Scientist: What makes this patch on the target, an exo-alpha-sialidase from a Chloroflexota bacterium, hard to bind?

Colleague: It mixes chemistries. Isoleucine, leucines, prolines and a tryptophan offer greasy surface, but aspartates and a glutamine sit among them and want polar or charged partners. A binder has to serve both. Everything here, structures and binding outcomes alike, is computed; nothing has been measured.

Scientist: Here are the sequences, numbered sequentially along each chain.
Target: MRFGTTYFVTAYGTTPDGGRGYVFRSSDGGATWGYAAGIPDAALSVAFVTASRWLQVIVPGQSLETTGAGKTWHLDASDYSQAAPITPEVVFGDASTGYATVRGSIQRTEDGGAHWIMIHTPGVSQPG
Starting nanobody: QVKLEESGGGLVQAGRSLRLSCAASEHTSNIDYMGWFRQAPGKERESVAVILWSNGSTSYADSVKGRFTISRDNAKKTLYLQMNSLKPEDTAVYYCAANYYGKGAFNSWGQGTQVTVSS

Predicted structure:
């Protein structure tokens, strides 16, 4: 993920007690990289909403949020819901607009992840 | 896989309290977060309360804020729901759910315990 010359990548590793996720940051256009933060849920993708605001969508009805670039995380309510028992892929195009996809379902937010609407997808009738 | 077993449900008069417990057993992964969910007849399942295991951060449905308290015993891997000032609209099957590493959001569910609140 890129914000001007600031880049973020996620990396995942395994430990005896399960998986771990990490965020690395470059502030010089990818020339050098440093550890930024741990990820609260290694099974979920990290949506980088801004350079400092990151989100993991928990199904149903919750989000894990940081506003301090991973220094601390807290739970927020959201209305995101899906029927599939697998994690959604979540991406933001700007600070407000993002998409969550799982199998044949697409949902959109326009308020930074608090409220989500189902986008109708042809040929798929699974509730999201 | 984490096995989850709910207990503490039953029939109770409105205005009274119940305490639900959920024991987590038989697992090979750490727990990231756990929650309580409920489903009333003819309604969709809804989130009641969720707790982030690492720092104790909580989130509650608006309909239960101030009345219900989620808590955990980290050593026993046990989740609790203290339900005070119960109302007939709290009548539902209550489910415990957990996430643990590498398995997806709320990837383990209990079988549910019935809570019935009479007026």
């Amino acid at each position: 993920m890129r914000f001007g010359t600031t880049y973020f990548v996620t990396a995942y590793g395994t430990t005896p007690d399960g998986g771990r996720g990490y965020v690395f940051r470059s502030s010089d256009g990818g020339a050098t990289w440093g550890y930024a933060a741990g990820i609260p849920d290694a099974a979920l993708s990290v949506a980088f909403v801004t350079a400092s605001r990151w989100l993991q969508v928990i199904v149903p009805g919750q989000s894990l949020e940081t506003t301090g670039a991973g220094k601390t995380w807290h739970l927020d309510a959201s209305d995101y819901s899906q029927a599939a028992p697998i994690t959604p892929e979540v991406v933001f195009g700007d600070a407000s607009t993002g998409y969550a996809t799982v199998r044949g379902s697409i949902q959109r937010t326009e308020d930074g992840g608090a409220h989500w609407i189902m986008i109708h997808t042809p040929g798929v009738s699974q509730p999201g | 896989q984490v096995k989850l077993e709910e207990s503490g449900g039953g029939l109770v008069q409105a205005g009274r309290s119940l305490r639900l417990s959920c024991a987590a057993s038989e697992h090979t992964s750490n727990i990231d977060y756990m929650g309580w969910f409920r489903q009333a007849p003819g309604k969709e399942r809804e989130s009641v309360a969720v707790i982030l295991w690492s720092n104790g951060s909580t989130s509650y449905a608006d309909s239960v804020k101030g009345r219900f308290t989620i808590s955990r015993d980290n050593a026993k891997k046990t989740l609790y729901l203290q339900m005070n000032s119960l109302k007939p609209e709290d009548t539902a099957v209550y489910y415990c759910a957990a996430n643990y590493y590498g398995k997806g959001a709320f990837n383990s569910w209990g079988q549910g315990t019935q809570v019935t609140v009479s007026s």

Scientist: How does the starting design sit in the model?

Colleague: In CDR1, the binder's Tyr33 hydrogen-bonds to the target's Asp41 and packs against Ile58 and Leu64. In CDR2, Val50 and Leu52 cover Leu75, while Asn55 and Ser57 hydrogen-bond to the target's backbone. In CDR3, Ala105 and Phe106 meet Ile58. One oddity is the binder's Asp32, which lies near the target's Asp41, negative beside negative.

Scientist: First round: Tyr33 to Phe in CDR1 and Tyr101 to Val in CDR3. What happens?

Colleague: The pair is a far poorer predicted binder, so the starting design stands. Tyr33 had its hydrogen bond to the target's Asp41, and Tyr101 lay against Asp17 and Gly18. Phe33 has no hydroxyl to keep that bond, which may contribute. The variant has no reliable modelled pose, so the two edits can't be separated.

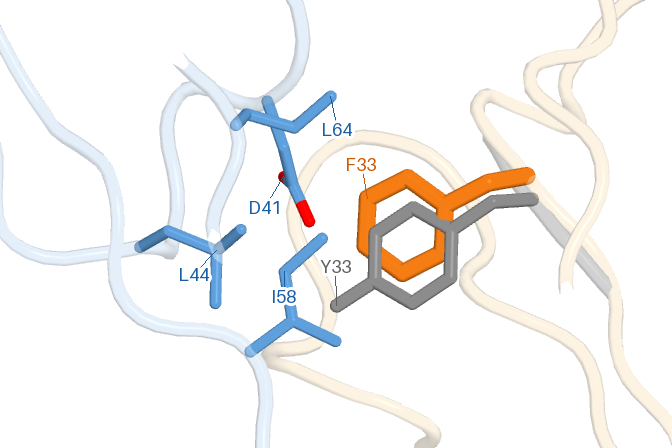
Binder Tyr33 to Phe, old side chain gray and new one orange, with the target's Asp41, Leu44, Ile58 and Leu64 in blue. The close-ups each come from a single predicted structure, whose polar contacts are dashed; only those that persist from model to model count as bonds in the text.

Scientist: Next, Thr28 to Trp in CDR1 and Ala105 to Val in CDR3?

Colleague: Predicted binding is about unchanged, and neither edit is kept. Residue 28 has no steady contact before or after. Residue 105 trades the target's Ile58 and Val59 for Pro85, perhaps an even swap of one nonpolar contact for another.

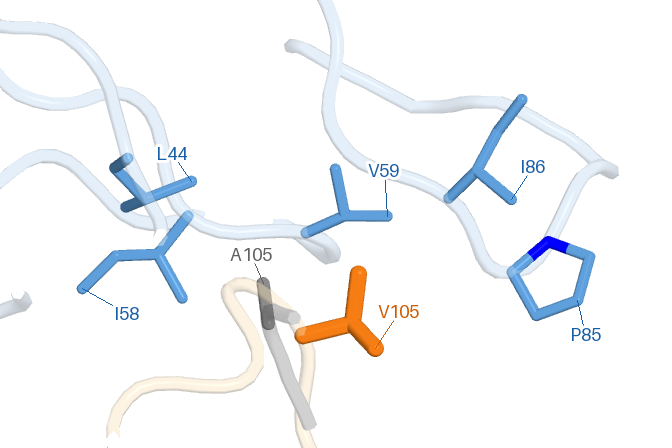
Binder Ala105 to Val, near the target's Ile58, Val59 and Pro85.

Scientist: And Ser29 to Gly in CDR1 with Tyr101 to Trp in CDR3?

Colleague: Again there is no real predicted change, and the starting design stays. Trp101 rests on the target's Asp17 and Gly18 just as Tyr101 did, so one aromatic ring seems to stand in for the other. Residue 29 touches nothing steadily. The binder's Ser47 loses its hydrogen bond to Gln62, without a visible penalty overall.

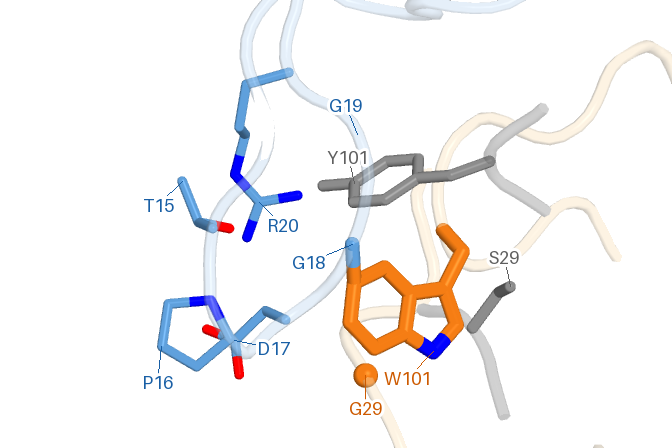
Binder Tyr101 to Trp and Ser29 to Gly, with the target's Asp17 and Gly18 among the residues drawn.

Scientist: Now Ser59 to Leu in CDR2, plus Asn107 to Asp in CDR3?

Colleague: This is a far better predicted binder, and both edits carry forward. Ser59 had hydrogen-bonded to the target's Gln62; Leu59 gives that up and lies against Asp76 and Ala77 instead. A larger nonpolar side chain probably gets more from this edge. Residue 107 has no steady contact either way, so its share is unknown.

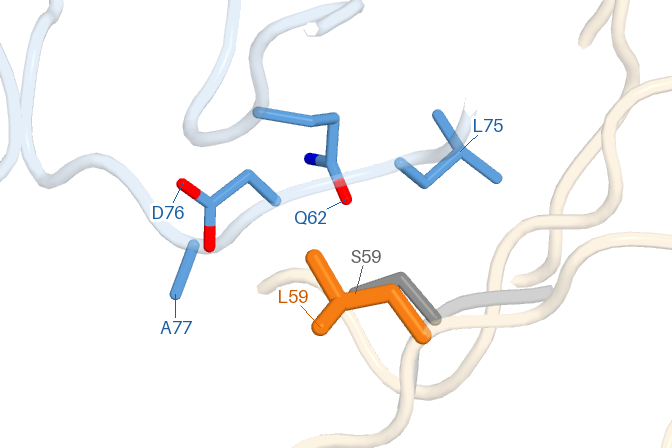
Binder Ser59 to Leu, with the target's Gln62, Leu75, Asp76 and Ala77.

Scientist: On that design, Asp32 to Ile in CDR1 and Ala105 to Gly in CDR3?

Colleague: Binding is predicted to strengthen, and both edits are kept. Asp32 had faced the target's Asp41 with like charge; Ile32 removes that clash and packs on Pro40 and Asp41. Gly105 now hydrogen-bonds to Asp41 through its own backbone. Relief of the charge repulsion is a likely reason, but the edits came together.

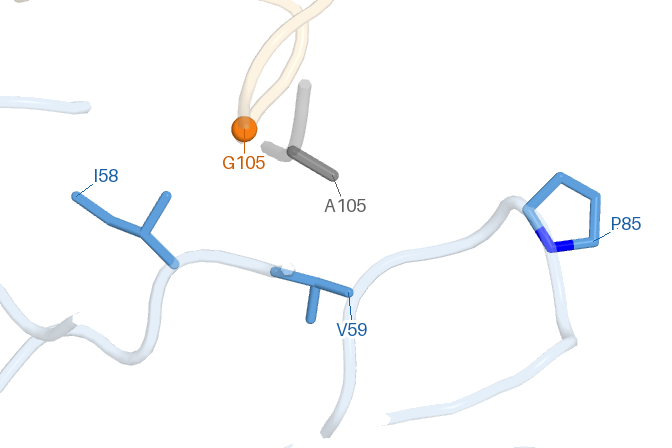
Binder Ala105 to Gly, with the target's Ile58, Val59 and Pro85.

Scientist: Four at once: Tyr33 to Phe in CDR1, with Leu52 to Met, Thr58 to Ile and Leu59 to Val in CDR2?

Colleague: Much weaker binding is predicted, so the best design so far is unchanged. Phe33 still packs on the target's Ile58 and Leu64 but loses the hydrogen bond to Asp41, a plausible part of the cost. Met52 and Val59 keep their neighbours, Ile58 finds no steady contact, and the binder's Ile32 slips off Pro40.

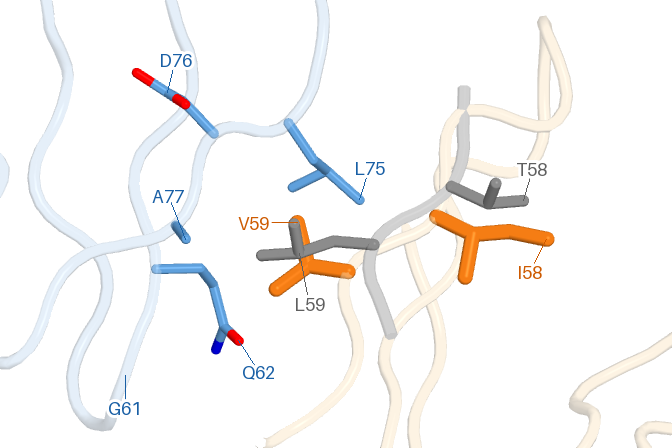
Binder Leu59 to Val and Thr58 to Ile, with the target's Gln62, Leu75, Asp76 and Ala77 among the residues drawn.

Scientist: Then Ser57 to Glu and Leu59 to Val in CDR2, with Gly104 to Pro and Phe106 to His in CDR3?

Colleague: That set is a far poorer predicted binder and is dropped. Ser57 had touched the target's His74 and hydrogen-bonded to the backbone of Leu75, while Phe106 covered Ile58. Histidine is more polar than phenylalanine and may suit Ile58 less. With no trustworthy pose, the blame can't be divided.

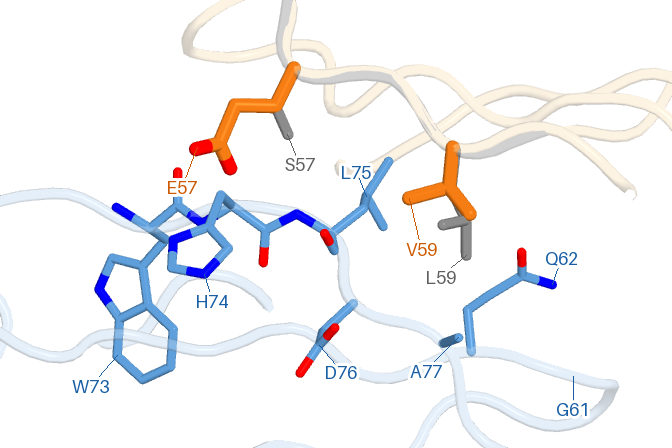
Binder Leu59 to Val and Ser57 to Glu, laid onto the earlier design's pose, with the target's His74, Leu75, Asp76 and Ala77 among the residues drawn.

Scientist: What about Tyr33 to Pro in CDR1, Asn55 to Ala and Leu59 to Asp in CDR2, and Gly104 to His in CDR3?

Colleague: Predicted binding drops sharply, and none of the four is kept. Tyr33 had bonded to the target's Asp41, Asn55 to the backbone of Trp73, and Leu59 had lain on Asp76 and Ala77. Pro33 and Ala55 lack side chains that could make those bonds, and Asp59 would bring negative charge near Asp76. Any of these may matter; the model places none of them confidently.

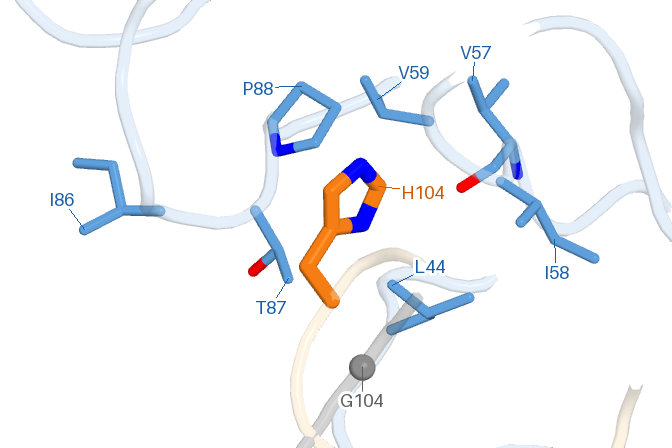
Binder Gly104 to His, laid onto the earlier design's pose, with the target's Leu44, Ile58, Val59 and Thr87 among the residues drawn.

Scientist: Try Ile32 to Val in CDR1, Leu52 to Ile and Ser57 to Tyr in CDR2, and Gly102 to Pro in CDR3?

Colleague: The result is a far poorer predicted binder, and the previous design holds. Two of the edits are mild, nonpolar for nonpolar. Tyr57 is much bulkier than the serine that sat on the target's His74, and Pro102 is stiffer than glycine, so those two are likelier suspects. No dependable pose exists to test that.

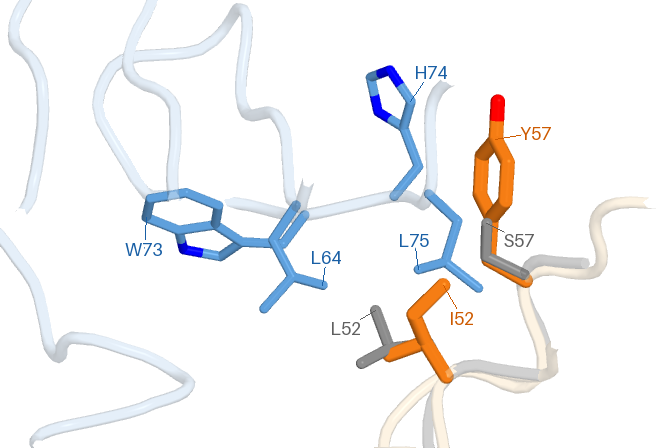
Binder Leu52 to Ile and Ser57 to Tyr, laid onto the earlier design's pose, with the target's Leu64, Trp73, His74 and Leu75.

Scientist: And Val50 to Tyr in CDR2 with Gly102 to Arg in CDR3?

Colleague: Binding is predicted to weaken greatly, so neither is adopted. Val50 had packed on the target's Gln62 and Leu75. Tyr50 gains a hydrogen bond to the backbone of Pro60 but leaves Leu75. In CDR3, Gly105 loses its bond to Asp41 and Phe106 its contact with Ile58. The added bulk may be disturbing neighbours, though either edit could be responsible.

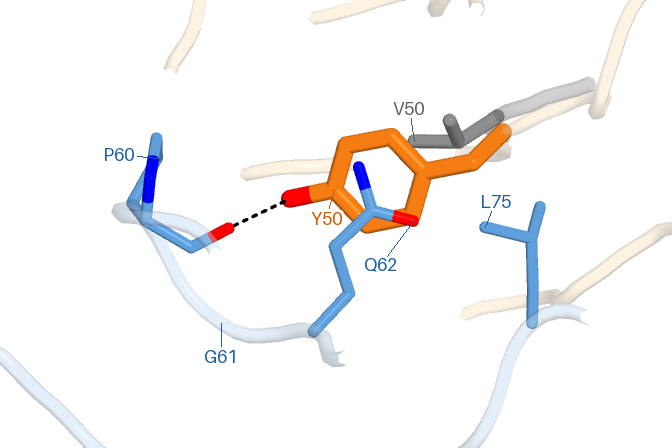
Binder Val50 to Tyr, with the target's Pro60, Gly61, Gln62 and Leu75.

Scientist: Two in CDR3: Gly104 to Ala and Phe106 to Asn?

Colleague: Far poorer, by prediction, and set aside. Phe106 had packed on the target's Ile58, and a small polar asparagine is a weak substitute for an aromatic ring there. Gly104 had only slight contacts, including Asp41 and Leu44. The pose is uncertain, so the split between them is too.

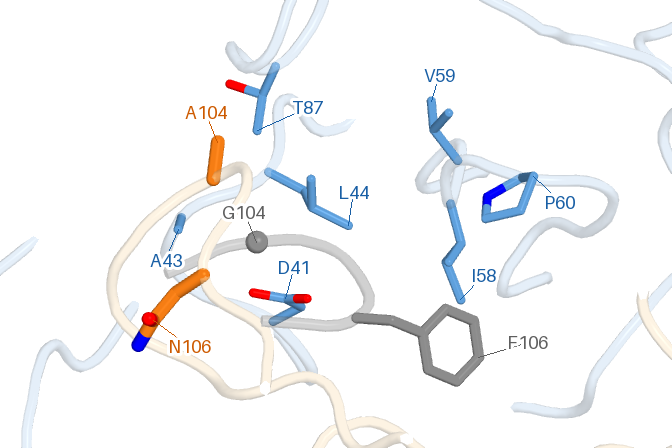
Binder Phe106 to Asn and Gly104 to Ala, laid onto the earlier design's pose, with the target's Asp41, Leu44, Ile58 and Val59 among the residues drawn.

Scientist: Next, Tyr33 to Phe in CDR1, with Ser54 to Ile, Asn55 to Asp and Leu59 to Ser in CDR2?

Colleague: A large predicted loss, and the best design so far remains. Phe33 can't keep the side-chain hydrogen bond to the target's Asp41, and Ser59 gives up most of the nonpolar surface that leucine laid on Asp76 and Ala77. Both could contribute. Ser54 had no steady contact, while Asn55 had bonded to Trp73's backbone; the variant's own contacts can't be trusted.

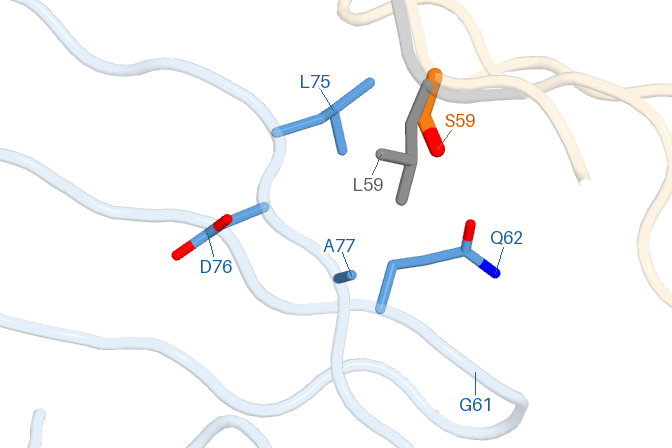
Binder Leu59 to Ser, laid onto the earlier design's pose, with the target's Gln62, Leu75, Asp76 and Ala77 among the residues drawn.

Scientist: Now Leu52 to Ile and Ser54 to Asp in CDR2, with Asn99 to Ser and Tyr100 to Leu in CDR3?

Colleague: This one is a better predicted binder, and all four edits go forward. Ile52 keeps the target's Leu64 and Leu75 and swaps Trp73 for His74, while Leu59 now reaches Leu75 as well. Yet Asn99's hydrogen bond to Asp41 disappears, as does Ser57's to the backbone of Leu75. Residues 54 and 100 make no steady contact. The contacts don't clearly explain the gain.

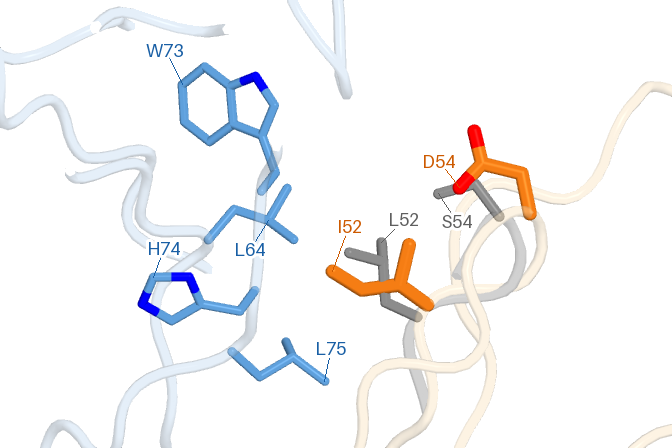
Binder Leu52 to Ile and Ser54 to Asp, with the target's Leu64, Trp73, His74 and Leu75.

Scientist: On top of those, Asn30 to Leu in CDR1 and Phe106 to Tyr in CDR3?

Colleague: It is a poorer predicted binder, though not drastically so, and isn't kept. On paper it gains: Leu30 packs on the target's Asp17, Tyr106 keeps Ile58 and adds a hydrogen bond to Gln62, and Ser99 bonds to Asp41. The contacts don't account for the loss.

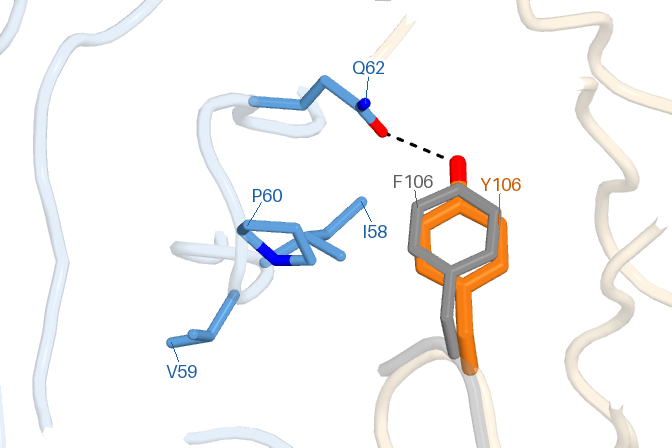
Binder Phe106 to Tyr, with the target's Ile58, Val59, Pro60 and Gln62.

Scientist: Asn30 to His in CDR1 and Leu59 to Pro in CDR2?

Colleague: Predicted binding weakens greatly, and both are rejected. Pro59 still meets the target's Leu75 but loses Asp76 and Ala77, and Ser57 comes away from His74. Proline is smaller and more rigid than leucine, which may be why. Residue 30 grazes Asp17 before and after, so it offers less of an explanation.

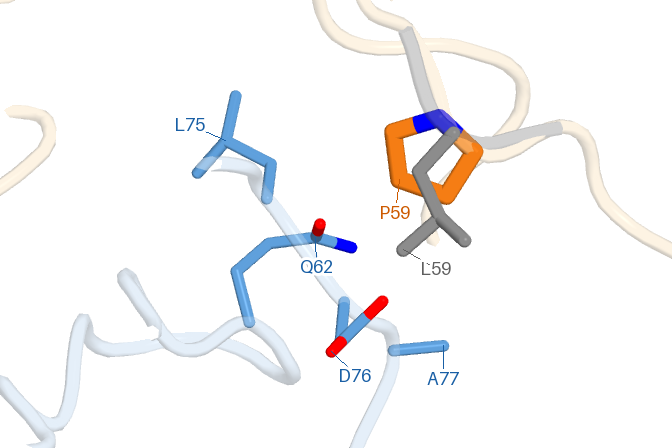
Binder Leu59 to Pro, with the target's Gln62, Leu75, Asp76 and Ala77.

Scientist: Ser57 to Arg in CDR2 and Phe106 to Leu in CDR3?

Colleague: Much poorer again by prediction, with nothing carried over. Leu106 is still nonpolar but lacks the aromatic ring that lay on the target's Ile58. Arg57 puts a long, charged side chain where a small serine touched His74. Either might hurt, and there is no firm pose to choose between them.

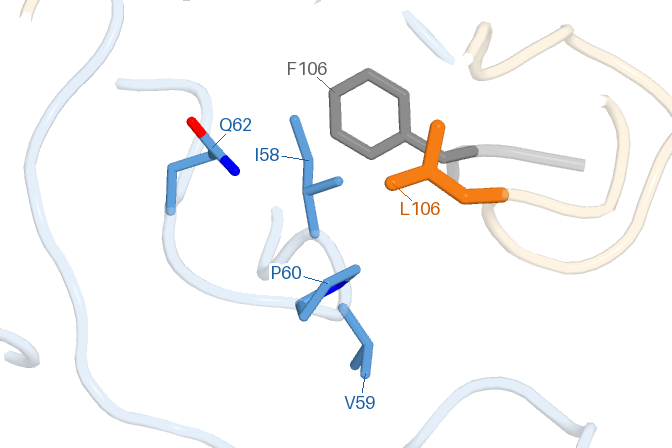
Binder Phe106 to Leu, laid onto the earlier design's pose, with the target's Ile58, Val59, Pro60 and Gln62.

Scientist: And Tyr33 to Lys in CDR1 with Val50 to Trp in CDR2?

Colleague: The pair is predicted to weaken binding severely, so it is discarded. Lysine's positive charge could in principle suit the target's Asp41, but it lacks the ring that Tyr33 lays on Ile58 and Leu64. Trp50 is far larger than the valine beside Gln62 and Leu75. The pose is unresolved, so those remain inferences.

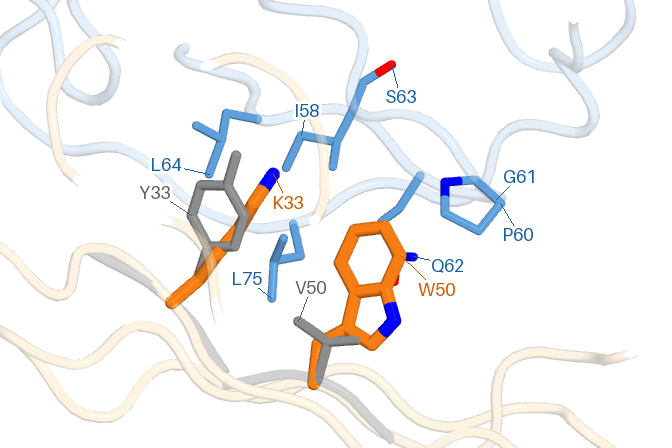
Binder Val50 to Trp and Tyr33 to Lys, laid onto the earlier design's pose, with the target's Ile58, Gln62, Leu64 and Leu75 among the residues drawn.

Scientist: So which design ends up on top?

Colleague: The one that took in Ile52, Asp54, Ser99 and Leu100, on top of Leu59, Asp107, Ile32 and Gly105. It is a far better predicted binder than the start.
Final design: QVKLEESGGGLVQAGRSLRLSCAASEHTSNIIYMGWFRQAPGKERESVAVIIWDNGSTLYADSVKGRFTISRDNAKKTLYLQMNSLKPEDTAVYYCAASLYGKGGFDSWGQGTQVTVSS

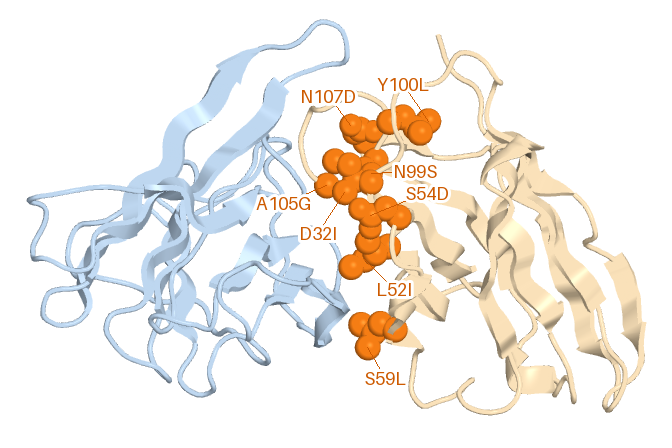
The whole final complex, target pale blue and binder pale orange, with side chains that differ from the start shown as orange spheres.

Scientist: What does this target want from a binder?

Colleague: The predictions favor a mostly nonpolar surface with a few well-placed polar groups. In CDR1, they favor tyrosine at 33, which offers both a ring for the target's Ile58 and Leu64 and a hydrogen bond to Asp41; Phe, Pro and Lys all came in sets that did far worse. At 32, a nonpolar isoleucine looks preferable to an aspartate facing Asp41.

In CDR2, leucine at 59 suits the edge formed by Leu75, Asp76 and Ala77; sets with Val, Asp, Ser or Pro there all lost. Keep 50 a modest valine, 57 a small serine, and 55 an asparagine for Trp73's backbone. Position 52 wants a nonpolar side chain, but Leu against Ile is unsettled, since Ile appeared in both a losing and a winning set.

In CDR3, phenylalanine at 106 is favored over His, Asn, Leu and, less strongly, Tyr. Glycine is the safer choice at 102 and 104, and at 105 it came in with a gain. Avoid bulk at 50 and 57, and negative charge near the target's aspartates.

Hold all this loosely: every round combined edits, so no single position is proven, and added contacts didn't always bring a better prediction.